Variants of an antibody Fv against the toxin RelE

Target, addiction module toxin RelE: MLDIVQTPAFVKNYKKLQKKHYDVLKLKTVITHIVNRDEDILKTRYSDHALTGNWRGYRELHIEKNWLLVYIIIDKELTLVLIRTGSHDDIFKRNNHWQLF

Starting Fv: VH: EVQLLESGGGLVQPGGSLRLSCAASGFTFSNYLDSWVRQAPGKGLEWVSSINSRRGNTYYADSVKGRFTISRDNSKNTLYLQMNSLRAEDTAVYYCARLEAFKLWRKHSINVWGQGTTVTVSS VL: QAVLTQPASLSASPGASASLTCTLRSGISVGANTVYWYQQKPGSPPQYLLRYFSDLLKQQGSGVPSRFSGSKDASANAGILLISGLQSEDEADYYCMISLKDDDVFGGGTKLTVL

Structure prediction before any mutation:
């Protein structure tokens, strides 16, 4: 039972995906796996991994090939923070590009 | 006003047991991490144990594993630390602390400490 | 090798700024950890000041003035507590803490003197 917290950027990303008729049930399914701590499924089906560089401490997974979810778990506080979701370009916009190297 | 109030400290012989209590009042949030932190005379802070409010996962410092047990009674809003097989090096002021789980929309968070209760282990 | 290292003491003048460091042991990245800061005055329990993971993921303790702020120096592998506009009541012991998978670890503390 994790509290789920969404950043303003994530909410905007989600609304954009809905407008583009993405199957947001896939996103909800992946979030359920994160909440349930299904680590083997996350790693094998969704390529879940830790980010590096400017995003060190955050995690990333692939809902689909060009559909990413960036998140972090504050484990002892039972809190899941949803940071960003969408295509690689949408998440890593030009104005933030150098920070992700 | 939020408060934490420790009790149950005292003088005990090595090998003895004590149970510390931490009564919580005035808190409105339901997801939090409770901790016991001790401070030996003239020394710094040492984390002892933690428990989360939801799943009840427990965490212990290596120095107390197998001897100390953290627990909560939600009906009494009280945190406990059962200390068994006490040693001289367990002598300290024991604080309880409650940390509100992280919330993005809350610029300020609550992390409250009690006044402490003294445990002295001496023969 | 200690998990967290803090200088034992630091002095600064009223109105100036103090930069308190909390260096993590080699093998534990400051970038992957939230750094918590606490203040303790003589005869009193510690008080929470703030926690800092990133500019997006940070929080000030309730009632803590904005002149207290957290940051990180990735090249030094250190958390930083900055206290600007130093006041005499800021004279205290300051502890950092990180939350690892199985345990929480405090630094040894820094005694800040305001002269």
């Amino acid at each position: 039972m994790l509290d789920i917290v969404q950043t303003p950027a994530f909410v905007k990303n989600y609304k954009k995906l809905q407008k583009k008729h993405y199957d947001v049930l896939k996103l909800k399914t992946v979030i359920t796996h994160i909440v349930n701590r299904d680590e083997d499924i996350l790693k094998t089906r969704y390529s879940d991994h830790a980010l590096t560089g400017n995003w060190r401490g955050y995690r990333e997974l692939h809902i689909e090939k060009n559909w990413l979810l960036v998140y972090i778990i504050i484990d002892k506080e039972l809190t899941l923070v949803l940071i960003r979701t969408g295509s690689h370009d949408d998440i890593f916009k030009r104005n933030n590009h150098w920070q992700l190297f | 006003e939020v408060q934490l109030l420790e009790s149950g400290g005292g003088l005990v012989q090595p090998g003895g047991s004590l149970r510390l209590s931490c009564a919580a009042s005035g808190f409105t949030f339901s997801n939090y991490l409770d901790s016991w932190v001790r401070q030996a005379p003239g020394k710094g802070l040492e984390w002892v144990s933690s428990i989360n409010s939801r799943r009840g996962n427990t965490y212990y410092a290596d120095s107390v594993k197998g001897r100390f047990t953290i627990s909560r009674d939600n009906s009494k809003n009280t945190l406990y630390l059962q200390m068994n097989s006490l040693r001289a090096e367990d002598t300290a002021v024991y604080y309880c602390a409650r940390l509100e789980a992280f919330k993005l929309w809350r610029k300020h968070s609550i992390n409250v400490w009690g006044q402490g209760t003294t445990v002295t282990v001496s023969s | 090798q200690a998990v967290l290292t803090q200088p034992a003491s630091l002095s600064a003048s009223p109105g100036a700024s103090a930069s308190l460091t909390c260096t993590l042991r080699s093998g534990i990245s400051v970038g992957a950890n939230t750094v918590y800061w606490y203040q303790q005055k003589p005869g009193s329990p510690p008080q929470y000041l703030l926690r800092y993971f990133s500019d997006l993921l940070k929080q000030q303790g309730s009632g803590v003035p904005s002149r207290f702020s957290g940051s990180k120096d990735a090249s030094a592998n250190a958390g930083i507590l900055l206290i600007s506009g130093l006041q005499s009541e800021d004279e205290a012991d300051y502890y950092c803490m990180i939350s690892l998978k199985d345990d929480d670890v405090f630094g040894g503390g820094t005694k800040l003197t305001v002269l």

The site spanned target strand residues D3, V5, I72, I74, L78 and V81, a helical turn bearing K76 and E77, and the loop from R56 to Y58. In the starting model, VH CDR-H3 lay across the strands, VH CDR-H1 and CDR-H2 met target D3 and L78, VL CDR-L3 faced target K76, and VL CDR-L1 and CDR-L2 reached the loop.

All structures and binding outcomes here were predicted by computation, and none was measured. Numbering runs sequentially along each chain and follows no antibody scheme. Each mutant was built on and compared with the reference, meaning the best design up to that point.

(1) VL D104P. As a result of this change, much of the predicted affinity was lost. The CDR-L3 aspartate had formed a salt bridge with target K76. Proline cannot pair with lysine and also restricts the backbone, so either lost charge or a distorted loop could have been responsible. The mutant could not be placed reliably on the target, and the starting design remained the reference.

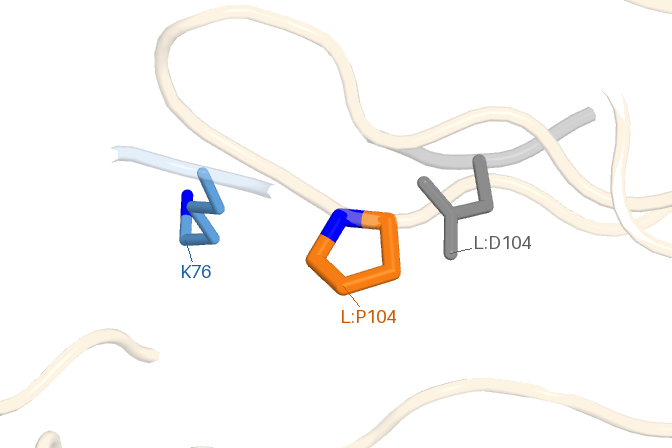
VL D104P beside target K76, with the old side chain in gray, the new one in orange and the target in blue. The close-ups each come from a single predicted structure, whose polar contacts are dashed; the text counts only contacts that most of the models share.

(2) VL L57M + VL L100Y. This pair was likely a major setback. VL L57 in CDR-L2 had rested against target Y58 and I72, while VL L100 in CDR-L3 had hydrogen-bonded through its backbone to target K76. No dependable model of the complex emerged, so the new contacts were unknown and neither change could be singled out. Both were dropped.

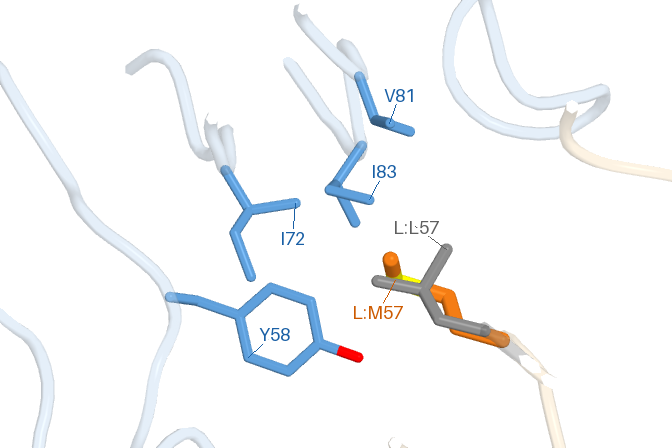
VL L57M laid onto the earlier design's pose, with target Y58, I72, V81 and I83.

(3) VL L57V + VL L100W. Note: these changes were expected to leave the strength of the complex about the same. The Fv shifted, VL V57 only grazed target T7 and F101, and VL W100 found no consistent partner. VL S99 also lost its hydrogen bond to target K76. However, VH W47 and VH S50 settled against that lysine, and VH R55 formed a salt bridge with target E77. These gains may have offset the losses. The reference was kept.

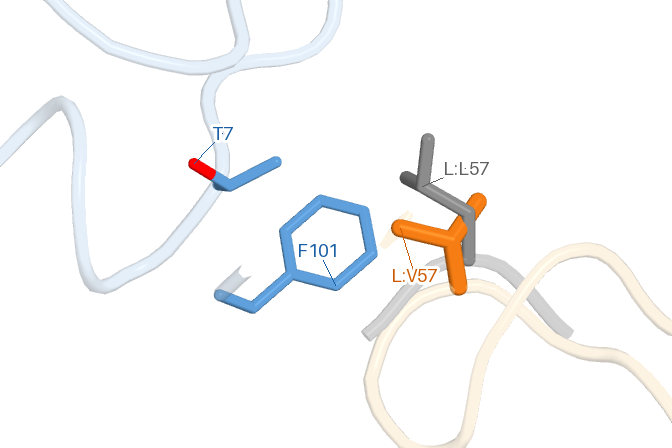
VL L57V near target T7 and F101, with the old binder laid onto the new pose.

(4) VH N31Y + VL L57F. With these changes, predicted affinity fell sharply. VH N31 in CDR-H1 had hydrogen-bonded to target D3 and the backbone of target L78, and VL L57 had lain against target Y58 and I72. An aromatic ring might have been hard to accommodate at either site, but the mutant's pose was too uncertain to tell. Neither change was retained.

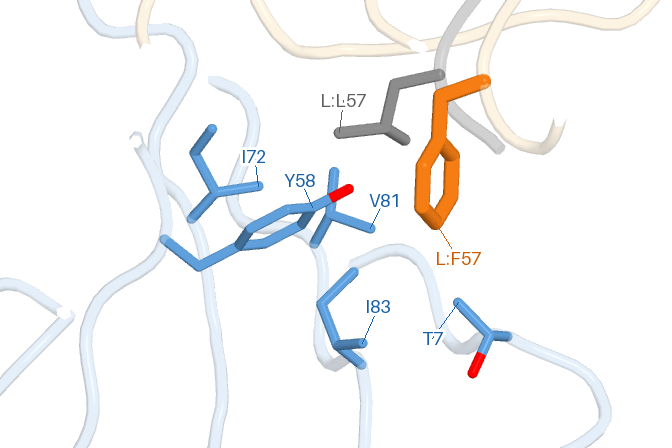
VL L57F laid onto the earlier design's pose, among target T7, Y58, I72, V81 and I83.

(5) VH R55G + VL L56E. The combination was likely an improvement. In CDR-L2, VL L56 had only brushed target T7, whereas the glutamate formed a salt bridge with target R84 on a strand. In CDR-H2, the hydrogen bond from VH R55 to the backbone of target V35 gave way to faint contact between glycine and target L78. The new charge pair was the more plausible source of the gain, though this mutant alone could not separate the changes. It became the reference.

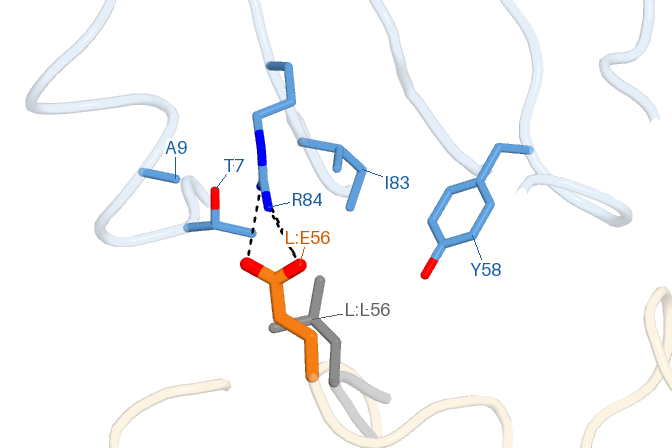
VL L56E with target T7, A9, Y58, I83 and R84.

(6) VH G55R. Note: restoring arginine was expected to strengthen the complex. Where glycine had hardly reached target L78, the long side chain lay against target R37 and E77 and formed a salt bridge with the latter. This mutant became the reference. It differed from the start only by VL L56E, which isolated the glutamate as favorable and suggested that the previous gain had come despite the glycine.

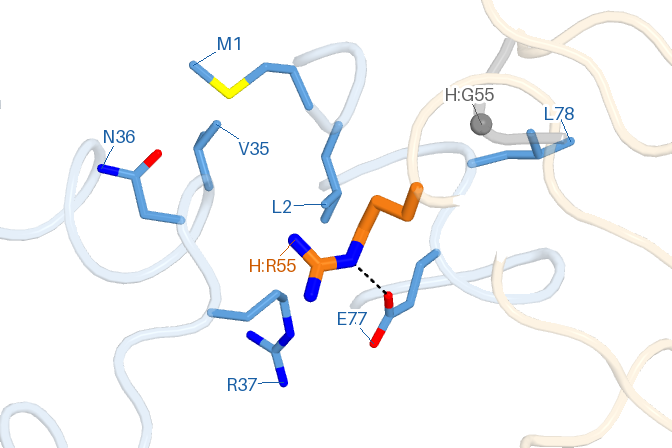
VH G55R with target residues including V35, R37, E77 and L78.

(7) VL D104S. As a result of this change, predicted affinity was lost. Serine still reached target K76, but with a hydrogen bond in place of the salt bridge. A neutral hydroxyl was probably a poorer partner for the charged lysine, and an added contact between VH R55 and target L78 did not make up the difference. The aspartate stayed.

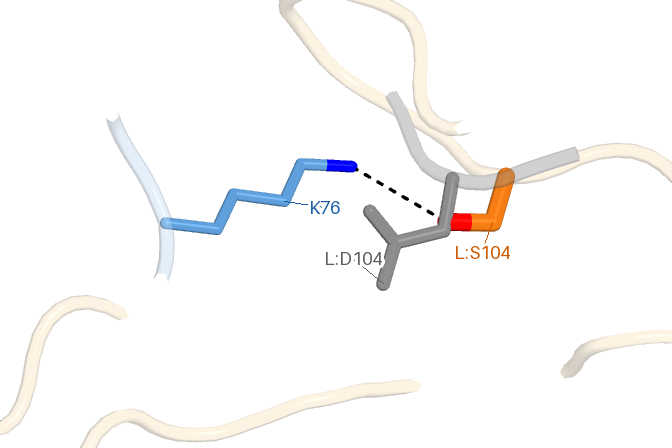
VL D104S next to target K76.

(8) VH Y59K. This change was likely a large setback. The CDR-H2 tyrosine had lain alongside target K76, while the new lysine made no lasting target contact. Hydrogen bonds to target K76 from VH N52, VL S99 and VL L100 also disappeared, although VH F102 gained contact with target D75 and VH W105 with target P8. The ring may have held the target lysine among its partners, a role poorly suited to another positive side chain. The reference stood.

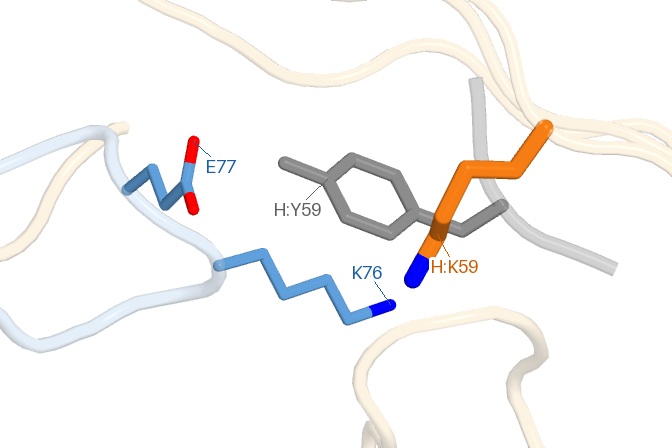
VH Y59K with target K76 and E77.

(9) VL S29E. Note: this change was expected to strengthen the complex. In the reference, the CDR-L1 serine made only marginal contact with target R56. Glutamate ran alongside that arginine and formed a salt bridge with it, presumably because it supplied both reach and an opposite charge. VH R55 also gained contact with target L78. The mutant became the reference, carrying VL S29E + VL L56E.

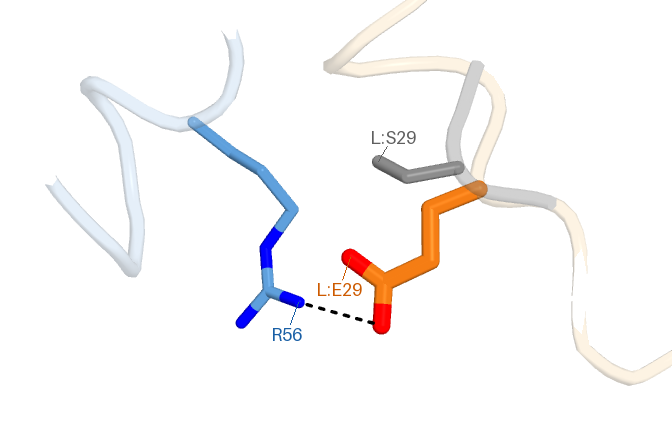
VL S29E beside target R56, with the old binder laid onto the new pose.

(10) VL E56L + VL D104S. Together these changes cost a great deal of predicted affinity. The salt bridges to target R84 and K76 were gone, with VL L56 leaning on target F101 and VL S104 scarcely reaching the lysine. VH N31 also lost its hydrogen bonds to target D3 and E77. New VH contacts with target D75 and L78 apparently could not replace these polar interactions, though each change's share was unclear. Neither was carried forward.

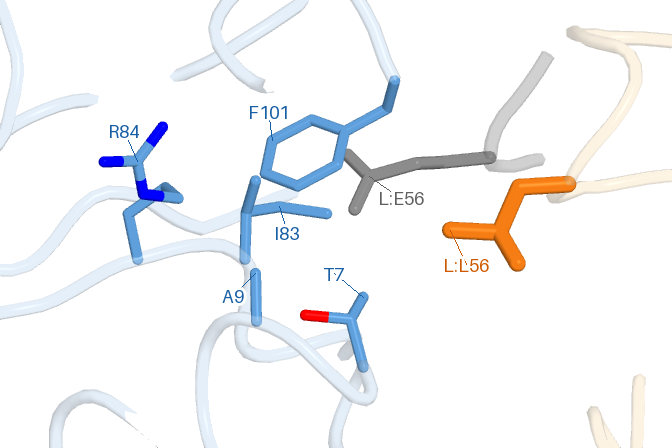
VL E56L with target T7, A9, I83, R84 and F101.

(11) VH N52D + VL E56Y. This pair was likely a severe setback. VL Y56 lay against target W98 and F101, giving up the salt bridge to target R84, and VH D52 in CDR-H2 kept little of the asparagine's contact with target L78. The Fv moved, gaining contacts at target L78 and T79 but breaking the salt bridge between VH R54 and target D3. The lost charge pairs offered a plausible explanation, but either change could have caused the shift. The reference was unchanged.

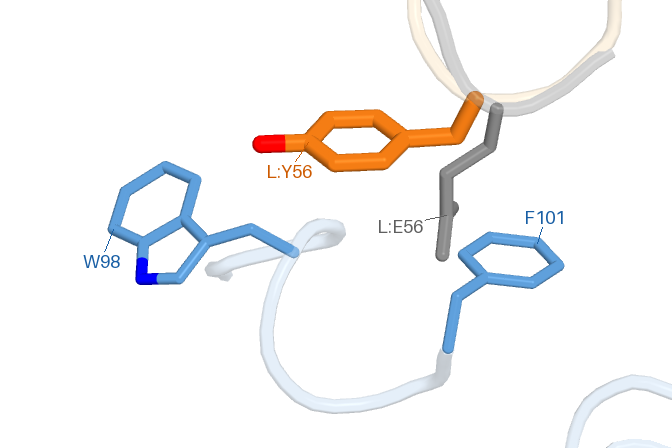
VL E56Y near target W98 and F101, with the old binder laid onto the new pose.

(12) VL E56L. Note: on its own, this reversion was expected to weaken the complex greatly. Leucine made contact with target W98 but could not pair with target R84. Nearby, VL L57 gained contact with target I72, and VL A32 parted from target R56. The result suggested that charge pairing at VL position 56 was worth more than packing against the target's nearby aromatic residues. The glutamate was kept.

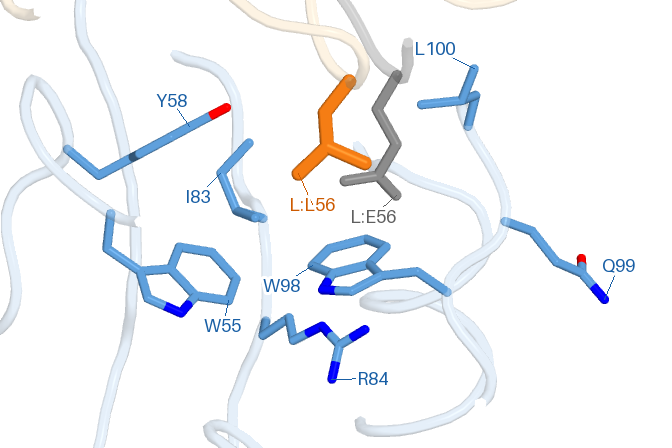
VL E56L with target residues including Y58, I83, R84 and W98.

(13) VH A101D. As a result of this change, predicted affinity dropped steeply. The CDR-H3 alanine had sat just within reach of target E77 and T79. Aspartate may have crowded this spot or brought negative charge too close to target E77 and D3, but there was no trustworthy pose against which to check either idea. Alanine remained in the reference.

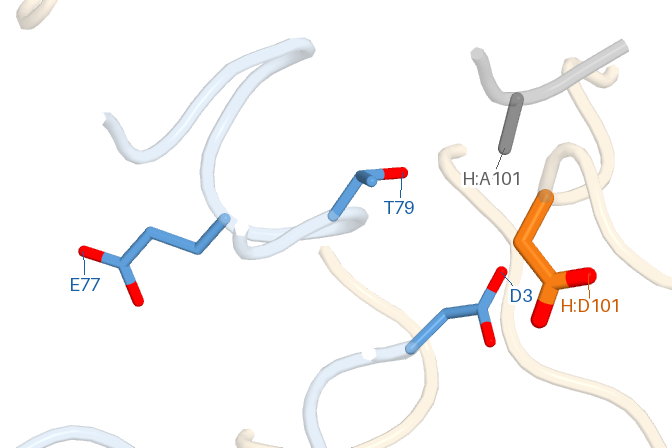
VH A101D with target D3, E77 and T79.

(14) VL L57Y. This change was likely a major setback. In the reference, the leucine nestled against target Y58 and I83, and the mutant gave no reliable binding geometry. A larger, rigid side chain with a polar tip may have fitted this hydrophobic patch badly. That reading agreed with the poor predictions for phenylalanine and the longer methionine, and the neutral one for valine, although each of those came with a second change. Leucine was retained.

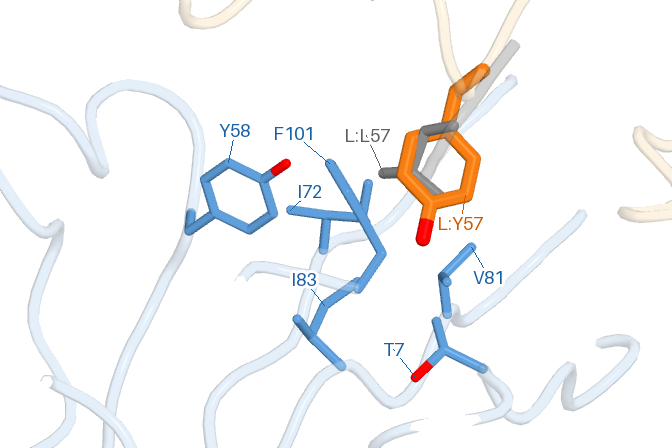
VL L57Y among target T7, Y58, I72, V81, I83 and F101.

(15) VL D104S. Note: made this time on the reference containing VL E29, the change was expected to weaken the complex. As in mutant 7, the salt bridge to target K76 became a hydrogen bond. The same result in both backgrounds supported the inference that the charge itself mattered. The mutant was set aside.

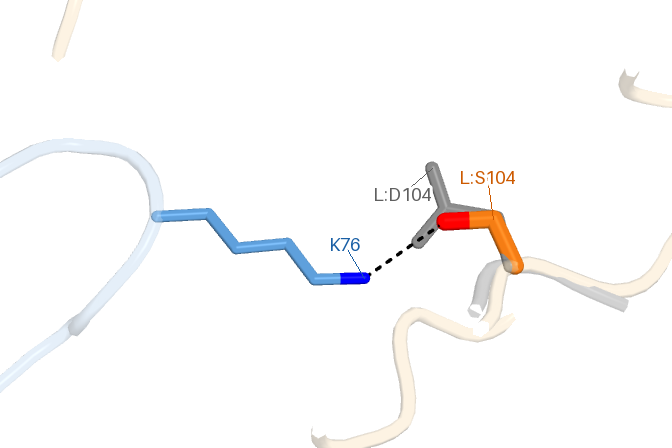
VL D104S and target K76.

(16) VH N52R. With this change, much of the predicted affinity was lost. Arginine kept the asparagine's contact with target L78 and added a salt bridge to target E77, but the Fv shifted. VH N31 lost its hydrogen bond to the backbone of target E77, and VH R55 moved away from target L78 and the like-charged R37, while CDR-H3 gained contacts with target L78 and T79. This mixed exchange did not readily explain so large a drop. The change was not kept.

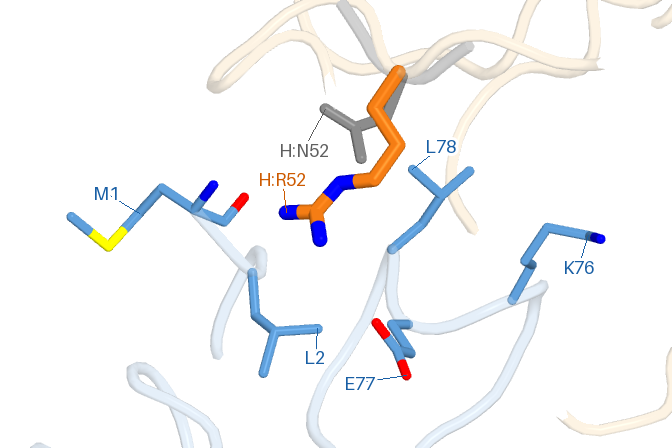
VH N52R with target M1, L2, K76, E77 and L78, the old binder laid onto the new pose.

The best design overall was mutant 9, which differed from the start by VL S29E + VL L56E. It was predicted to bind far better than the start, and its interface was modelled with confidence.

Final Fv: VH: EVQLLESGGGLVQPGGSLRLSCAASGFTFSNYLDSWVRQAPGKGLEWVSSINSRRGNTYYADSVKGRFTISRDNSKNTLYLQMNSLRAEDTAVYYCARLEAFKLWRKHSINVWGQGTTVTVSS VL: QAVLTQPASLSASPGASASLTCTLRSGIEVGANTVYWYQQKPGSPPQYLLRYFSDELKQQGSGVPSRFSGSKDASANAGILLISGLQSEDEADYYCMISLKDDDVFGGGTKLTVL

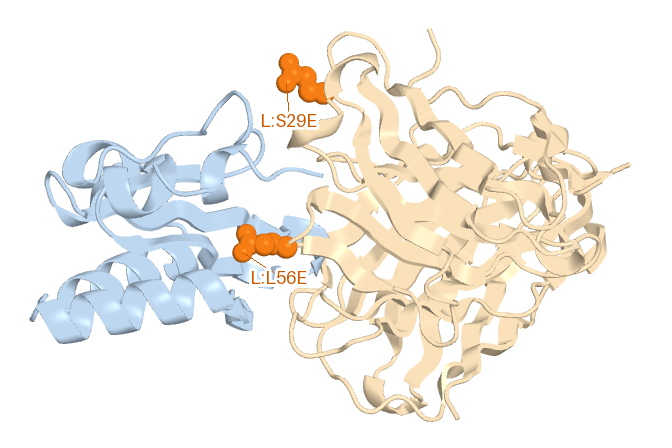
The whole final complex, with the target in pale blue, the Fv in pale orange and the side chains of VL S29E + VL L56E as orange spheres.

Against this target, the predictions favored acidic VL side chains facing basic target residues: glutamate at VL 29 for target R56, glutamate at VL 56 for target R84, and aspartate at VL 104 for target K76. They also favored tyrosine at VH 59 beside that lysine, a modest aliphatic side chain at VL 57 against target Y58 and I83, and arginine over glycine at VH 55. In the final model, hydrophobic VH F102, VH L104 and VL F53 covered the strands, VH R54 and VH K103 paired with target D3, and VL R51 paired with target E77, although none of these positions was varied.

The predictions argued against neutral replacements for those VL acids, and against tyrosine at VL 57, lysine at VH 59, aspartate for the small alanine at VH 101, and arginine for the asparagine at VH 52. Added salt bridges were favored where the Fv kept its pose, so a new charge pair was best judged together with what happened across the rest of the interface.